Mutating a minibinder against a Methanosphaera DUF4325 protein

The target was a DUF4325 domain-containing protein from Methanosphaera.

Target sequence: MIIKLYDEYKSSLNSVNMARDLFKQINNSSELEVILDFENVEFITLSFTQEYMTLKHDTGKRIHEINLNEENKTMLNVIAEKYGEKI

Starting minibinder: SEDEEKLAKFKRILRKYENNSPKFQKAFISVLQSFDKSKNRKYKIKLLKILEEVAKEFKAKNKEQKLFKLELKNLVNYMERQLKKEEEEEEEQ

Folding the sequences together gives this model.
């Protein structure tokens, strides 16, 4: 399945609730592989990023991030390091 | 004005940052959402100037503060891009 984050949440991923809503959709799907498309997502907050990475770590799904700009990729990777991961 | 009171309160909140408490997170997100929804370009420019000042002055001493400084830098860049897009849309009209 492919989720276009801009279509769902627009250019700013700014809250814990957005991360929880996203993983509710992911975890309710029967598909094992999920592509998250960050095209046109321009900013993510620490609050979103921390919750996102917790939920990604806890999911049984295989998550693939595409079209991350450099600032968002850097933010995700700073938090992903906590989990021994690199995006 | 209400907008100027919001700007003054936000500047004080940012300068008092000690940790990413739930209270601070709520205030920070509220201001970001007000920027995204506002049609008042003068308010948005003043908010950007406050963020630039705070980001320049902020001395990160631990890992949490370094993450907050990174967030501030990314937020400044985001607001600059949004204001540039708005200016370009106005010129095309």
């Amino acid at each position: 399945m492919i989720i276009k984050l801009y279509d769902e949440y627009k250019s700013s991923l700014n809250s814990v609730n957005m991360a929880r809503d996203l993983f509710k959709q992911i975890n309710n799907s029967s598909e094992l592989e999920v592509i998250l498309d960050f095209e046109n997502v321009e900013f993510i907050t620490l609050s979103f990023t921390q919750e996102y990475m917790t939920l990604k770590h806890d999911t049984g799904k295989r998550i693939h991030e595409i079209n991350l700009n450099e600032e968002n990729k850097t933010m995700l990777n700073v938090i992903a390091e906590k989990y021994g991961e690199k995006i | 004005s209400e907008d100027e009171e919001k700007l003054a309160k936000f500047k004080r909140i940012l300068r008092k940052y000690e940790n990413n408490s739930p209270k601070f997170q709520k205030a920070f997100i509220s201001v970001l959402q007000s920027f995204d929804k506002s049609k008042n370009r003068k308010y948005k420019i003043k908010l950007l100037k406050i963020l630039e000042e705070v980001a320049k002055e902020f001395k990160a001493k631990n890992k949490e503060q370094k993450l907050f400084k990174l967030e501030l830098k990314n937020l400044v860049n985001y607001m600059e891009r949004q204001l540039k897009k708005e200016e370009e849309e106005e010129e095309e009209q």

Every structure and every effect on binding described here was predicted by computer, not measured.

The first step, N74F in the binder's helix 4, left predicted affinity about the same. The asparagine had rested against target F43 and E71. Phenylalanine kept both neighbors and also reached target T74 and M75. Nearby, binder E71 gained a contact with M75 while binder L70 lost its own, so the ring may have rearranged the packing more than improved it. The starting design remained the reference, the best so far and the basis for the next mutation.

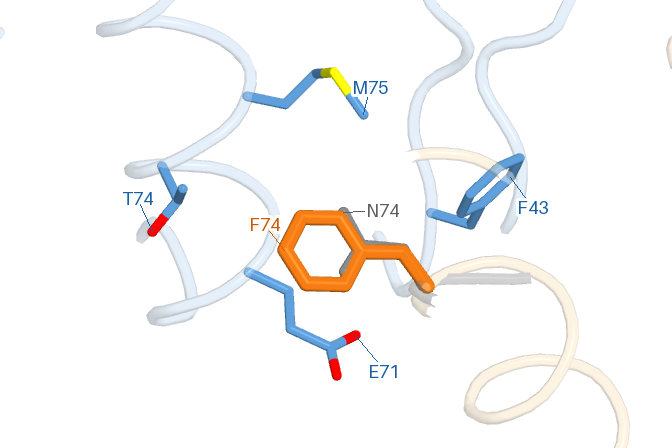
N74F beside target F43, E71, T74 and M75, with the old side chain in gray, the new one in orange and target residues in blue. Throughout, dashed lines are the polar contacts of just the one model drawn; the text counts only contacts that most of the models share.

With L70N, also in helix 4, the design was predicted to bind far worse. Leucine had leaned on target M75, whereas asparagine made no lasting contact with the target. A small polar amide is probably a poor substitute for leucine beside a hydrophobic methionine. L70 stayed.

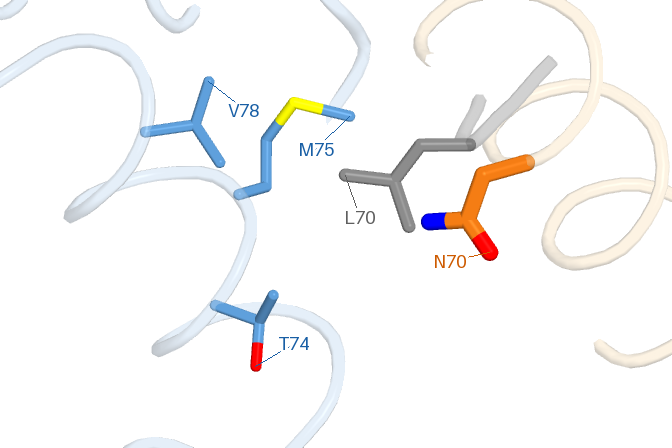
L70N with target T74, M75 and V78.

In helix 2, D36N gave a poorer predicted binder and was dropped. Aspartate had only grazed S12 and N14 in a target loop, and asparagine formed a hydrogen bond to S12. That added bond does not explain the decline, though the loss of the negative charge may have mattered.

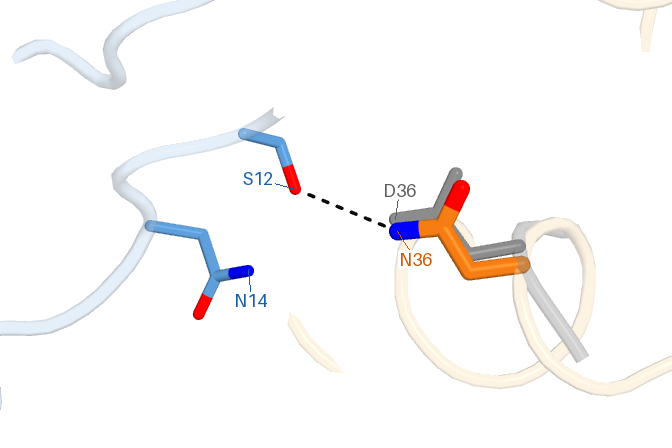
D36N near target S12 and N14.

Predicted affinity was much lower after Y78K in helix 4. Tyrosine had hydrogen-bonded to target S11 while lying against target E42 and F43. Lysine kept only the F43 contact, and binder L32 lost touch with target N14 as well. A flexible, charged chain apparently could not replace a broad ring tipped with a hydroxyl, and Y78 was retained.

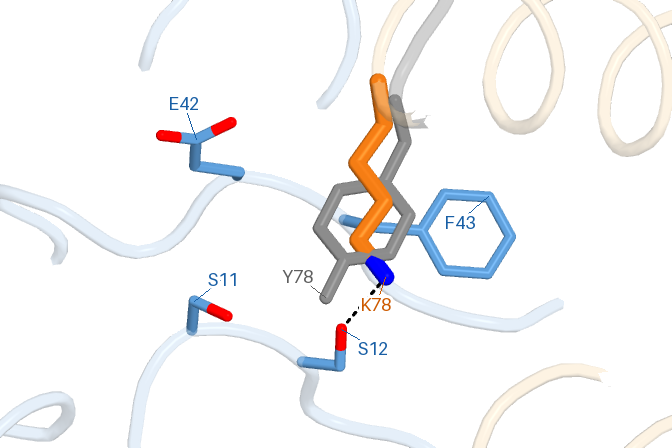
Y78K among target S11, S12, E42 and F43.

The next step, E71Q in the binder's helix 4, was predicted to bind worse. Glutamate and glutamine both sat against target L46 and hydrogen-bonded to its backbone, so the contacts alone gave no reason. One possibility is that a charged carboxylate accepts a backbone hydrogen bond more strongly than a neutral amide does. The reference kept its glutamate.

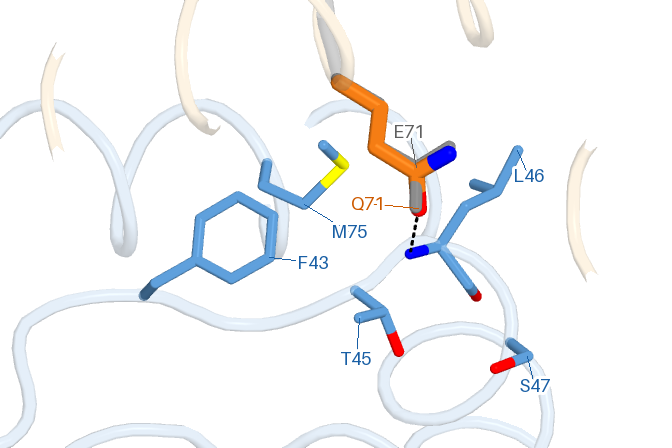
Binder E71Q with target F43, T45, L46, S47 and M75.

I29D, in helix 2, made a better predicted binder. Isoleucine had merely brushed target N14 and S47. Aspartate settled against target N14 and T45 and hydrogen-bonded to S47. Other residues along the helix engaged too: binder Q25 met S47 and hydrogen-bonded to target Q50, and binder D36 bonded to target S12. This patch of hydroxyls and amides likely suits a small polar side chain better than a hydrocarbon. The I29D design became the reference.

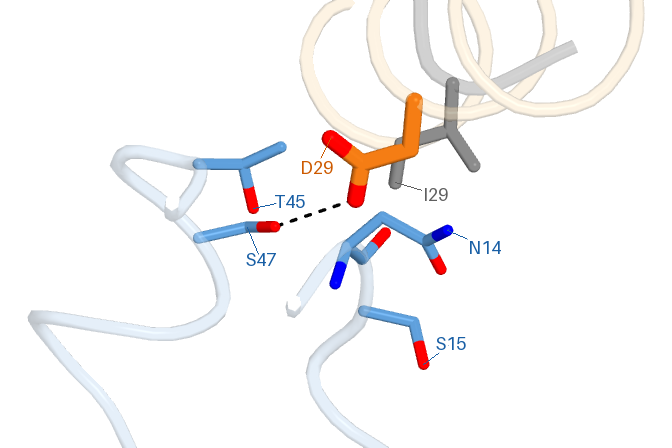
I29D beside target N14, S15, T45 and S47.

On that background, E71Y in the binder's helix 4 lowered predicted affinity sharply and was discarded. The ring spread across target F43, T45, L46 and M75, and binder Q25 gained a contact with L46. However, the hydrogen bond to the L46 backbone disappeared, and binder Y78 no longer nestled against target S11 and S12. The wider packing seemingly could not pay for those losses.

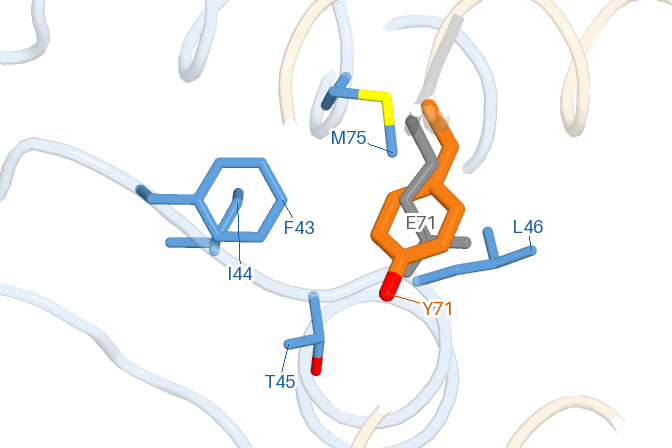
Binder E71Y with target F43, I44, T45, L46 and M75.

E71F, at the same binder position, was predicted to bind worse than the reference. Phenylalanine touched the same target residues as tyrosine and likewise lacked the backbone bond. Binder Q25 shifted its packing from target S47 to L46, binder L67 reached target M75, and binder Y78 stopped resting on target S11. Since the penalty persisted without tyrosine's hydroxyl, giving up the carboxylate was a likely common cause. Glutamate stayed.

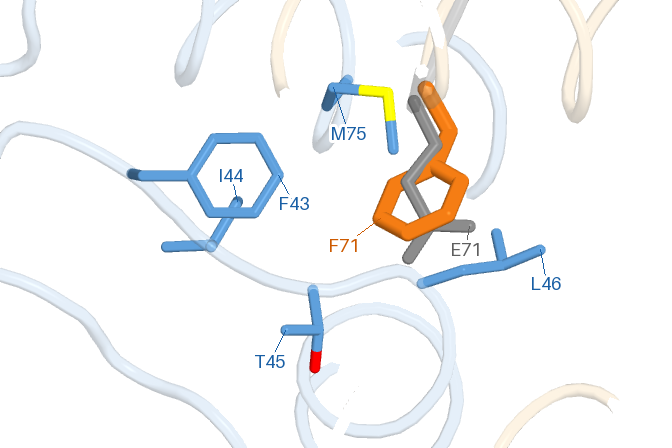
Binder E71F with target F43, I44, T45, L46 and M75.

Predicted affinity was higher with E90A, near the binder's C-terminal end in helix 4. Neither side chain had a persistent target contact, so the interface did not explain the gain. Alanine favors helices, and removing a charge from this glutamate-rich stretch might ease repulsion within the binder, but that is conjecture. The reference now carried I29D/E90A.

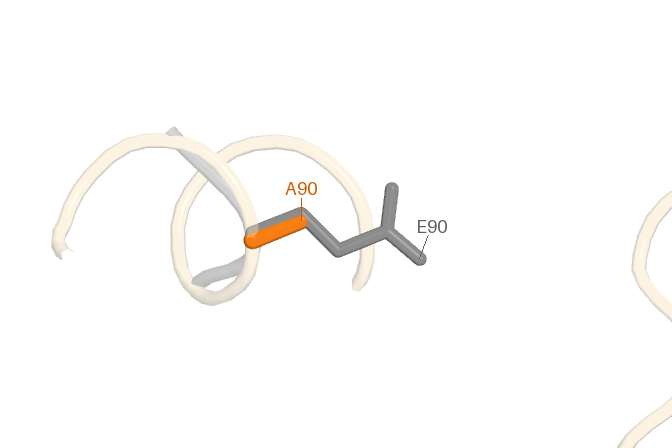
E90A, with no target residue close enough to be drawn.

Q25N in helix 2 produced a poorer predicted binder. Glutamine had lain against target S47 and hydrogen-bonded to target Q50, while asparagine only skimmed both. It offers the same amide on a chain one carbon shorter, which suggests that reach mattered. Q25 was kept.

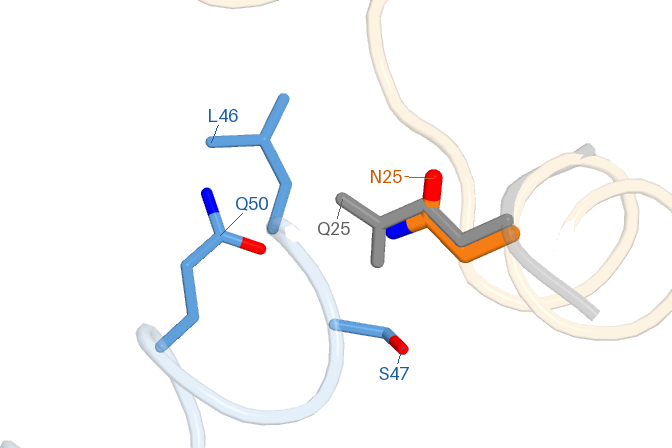
Q25N near target L46, S47 and Q50.

Binder E71Y was then tried on the I29D/E90A reference, where it was predicted to bind far worse. Tyrosine again traded the bond to the target L46 backbone for contact spread over F43, T45, L46 and M75. Binder L67 picked up target M75, but packing was lost between binder D29 and target T45 and between binder Y78 and target S11. The bulky ring may have unsettled its surroundings, and it was not carried forward.

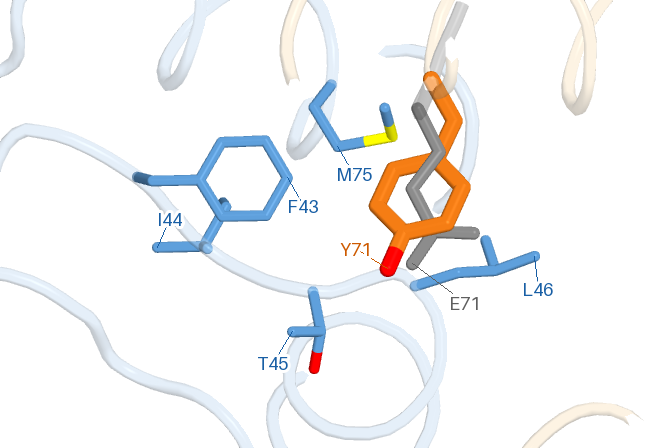
Binder E71Y among target F43, I44, T45, L46 and M75.

Back in helix 2, Q25H lowered predicted affinity. Histidine made only glancing contact with target L46 and S47, and the hydrogen bond to target Q50 was gone. Like asparagine, the rigid ring probably could not place a polar group where glutamine did. The reference was unchanged.

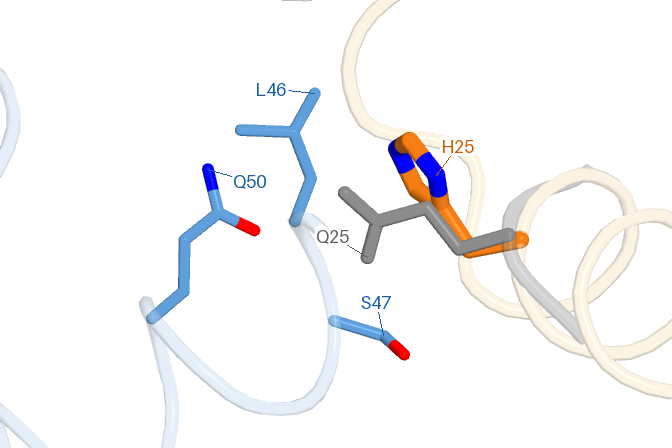
Q25H near target L46, S47 and Q50.

The helix 4 mutation Q82N gave a much poorer predicted binder and was set aside. Glutamine had hydrogen-bonded to target E42, but the shorter asparagine found no stable partner. Binder Q33 also lost its bond to the target N14 backbone, and binder D29 and Y78 lost their packing against target T45 and S11, respectively. Such scattered losses suggest a shift in how both helices sat on the target.

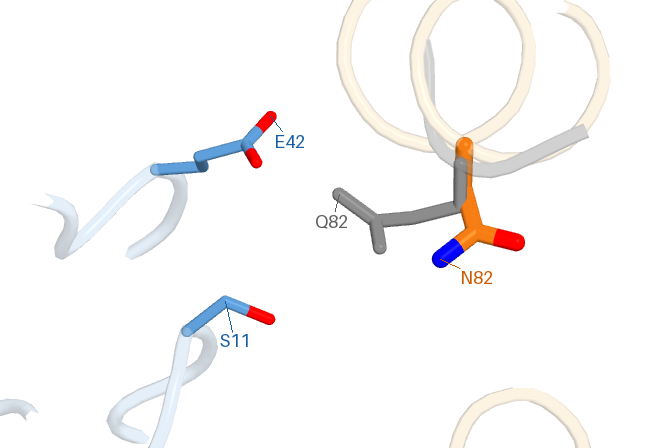
Q82N with target S11 and E42.

With L32V in helix 2, the design was predicted to bind better. Valine touched target N14 and F43 just as leucine had, leaving the gain unexplained by the contacts. The smaller hydrophobic side chain may simply have fitted more comfortably against those loop residues. The reference became I29D/L32V/E90A.

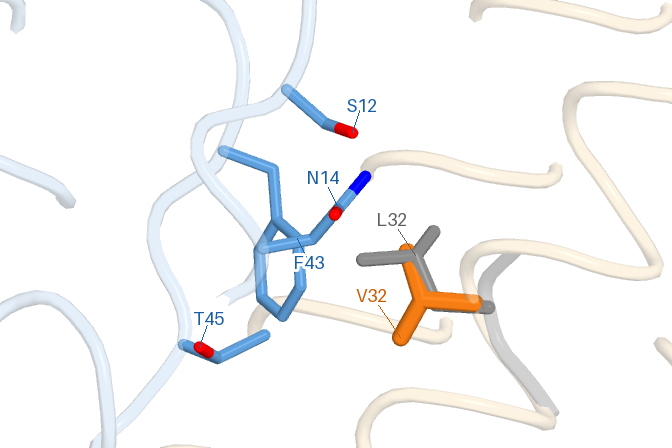
L32V beside target S12, N14, F43 and T45.

Predicted affinity was lower for F68Y in helix 4. Phenylalanine had hardly reached target L46, and tyrosine made fuller contact with it. Meanwhile, binder Q25 lost its packing against target S47, as did binder L67 against target I79. The local gain may have come at the expense of the fit elsewhere, and F68 remained.

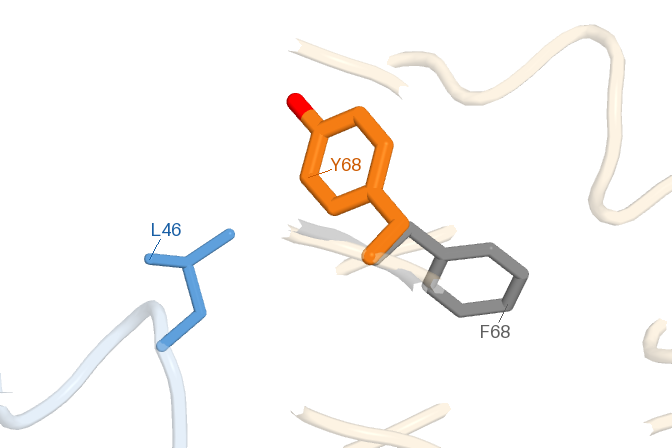
F68Y next to target L46.

N77E, also in helix 4, was predicted to bind about as well as the reference. Asparagine had hydrogen-bonded to the target's E71, and the mutation replaced that bond with two negative charges close together. This would normally be unfavorable, and the contacts did not show why it was tolerated. It was not adopted.

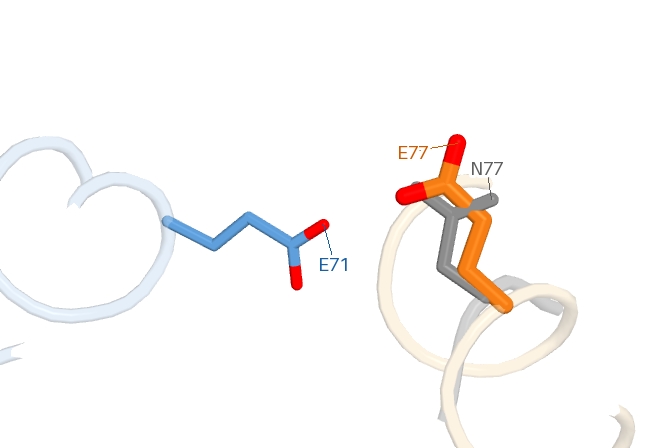
Binder N77E next to target E71.

The best design overall was I29D/L32V/E90A. It was predicted to bind far better than the start, and its interface was modelled with confidence.

Final minibinder: SEDEEKLAKFKRILRKYENNSPKFQKAFDSVVQSFDKSKNRKYKIKLLKILEEVAKEFKAKNKEQKLFKLELKNLVNYMERQLKKEEEEAEEQ

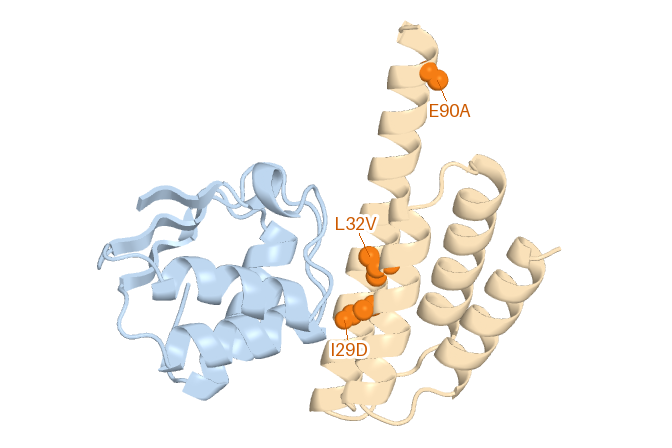
The final complex, with the target in pale blue, the binder in pale orange and the side chains changed by I29D/L32V/E90A as orange spheres.

For this target, the predictions favored a mostly polar face on binder helix 2. Aspartate at 29 hydrogen-bonded to target T45 and S47 in the final model, and glutamine at 25 reached target Q50. Binder Q33 and D36 bonded to target N14, with D36 also holding S12. At 32, against target N14 and F43, compact valine was preferred to leucine.

On helix 4, they favored leucine at 70 against target M75, glutamate at 71 for the target L46 backbone, and tyrosine at 78 spanning the target's S11 and F43 loops. Glutamine was strongly preferred to asparagine at 82, although its bond to target E42 was not among the final contacts. Binder L67 and L75 supplied hydrophobic packing, and binder R81 and K85 formed salt bridges with target E42, but none of these was varied. Positions 74 and 77 each tolerated the one replacement tried, and alanine at 90 helped from outside the interface.

The predictions argued against shortening the glutamines at 25 and 82, neutralizing the acids at 36 and 71, placing rings at 25 or 71, adding a hydroxyl to F68, or swapping L70 for asparagine or Y78 for lysine. Touching more of the target was not enough: the favored designs kept their well-placed polar groups along with the packing around them.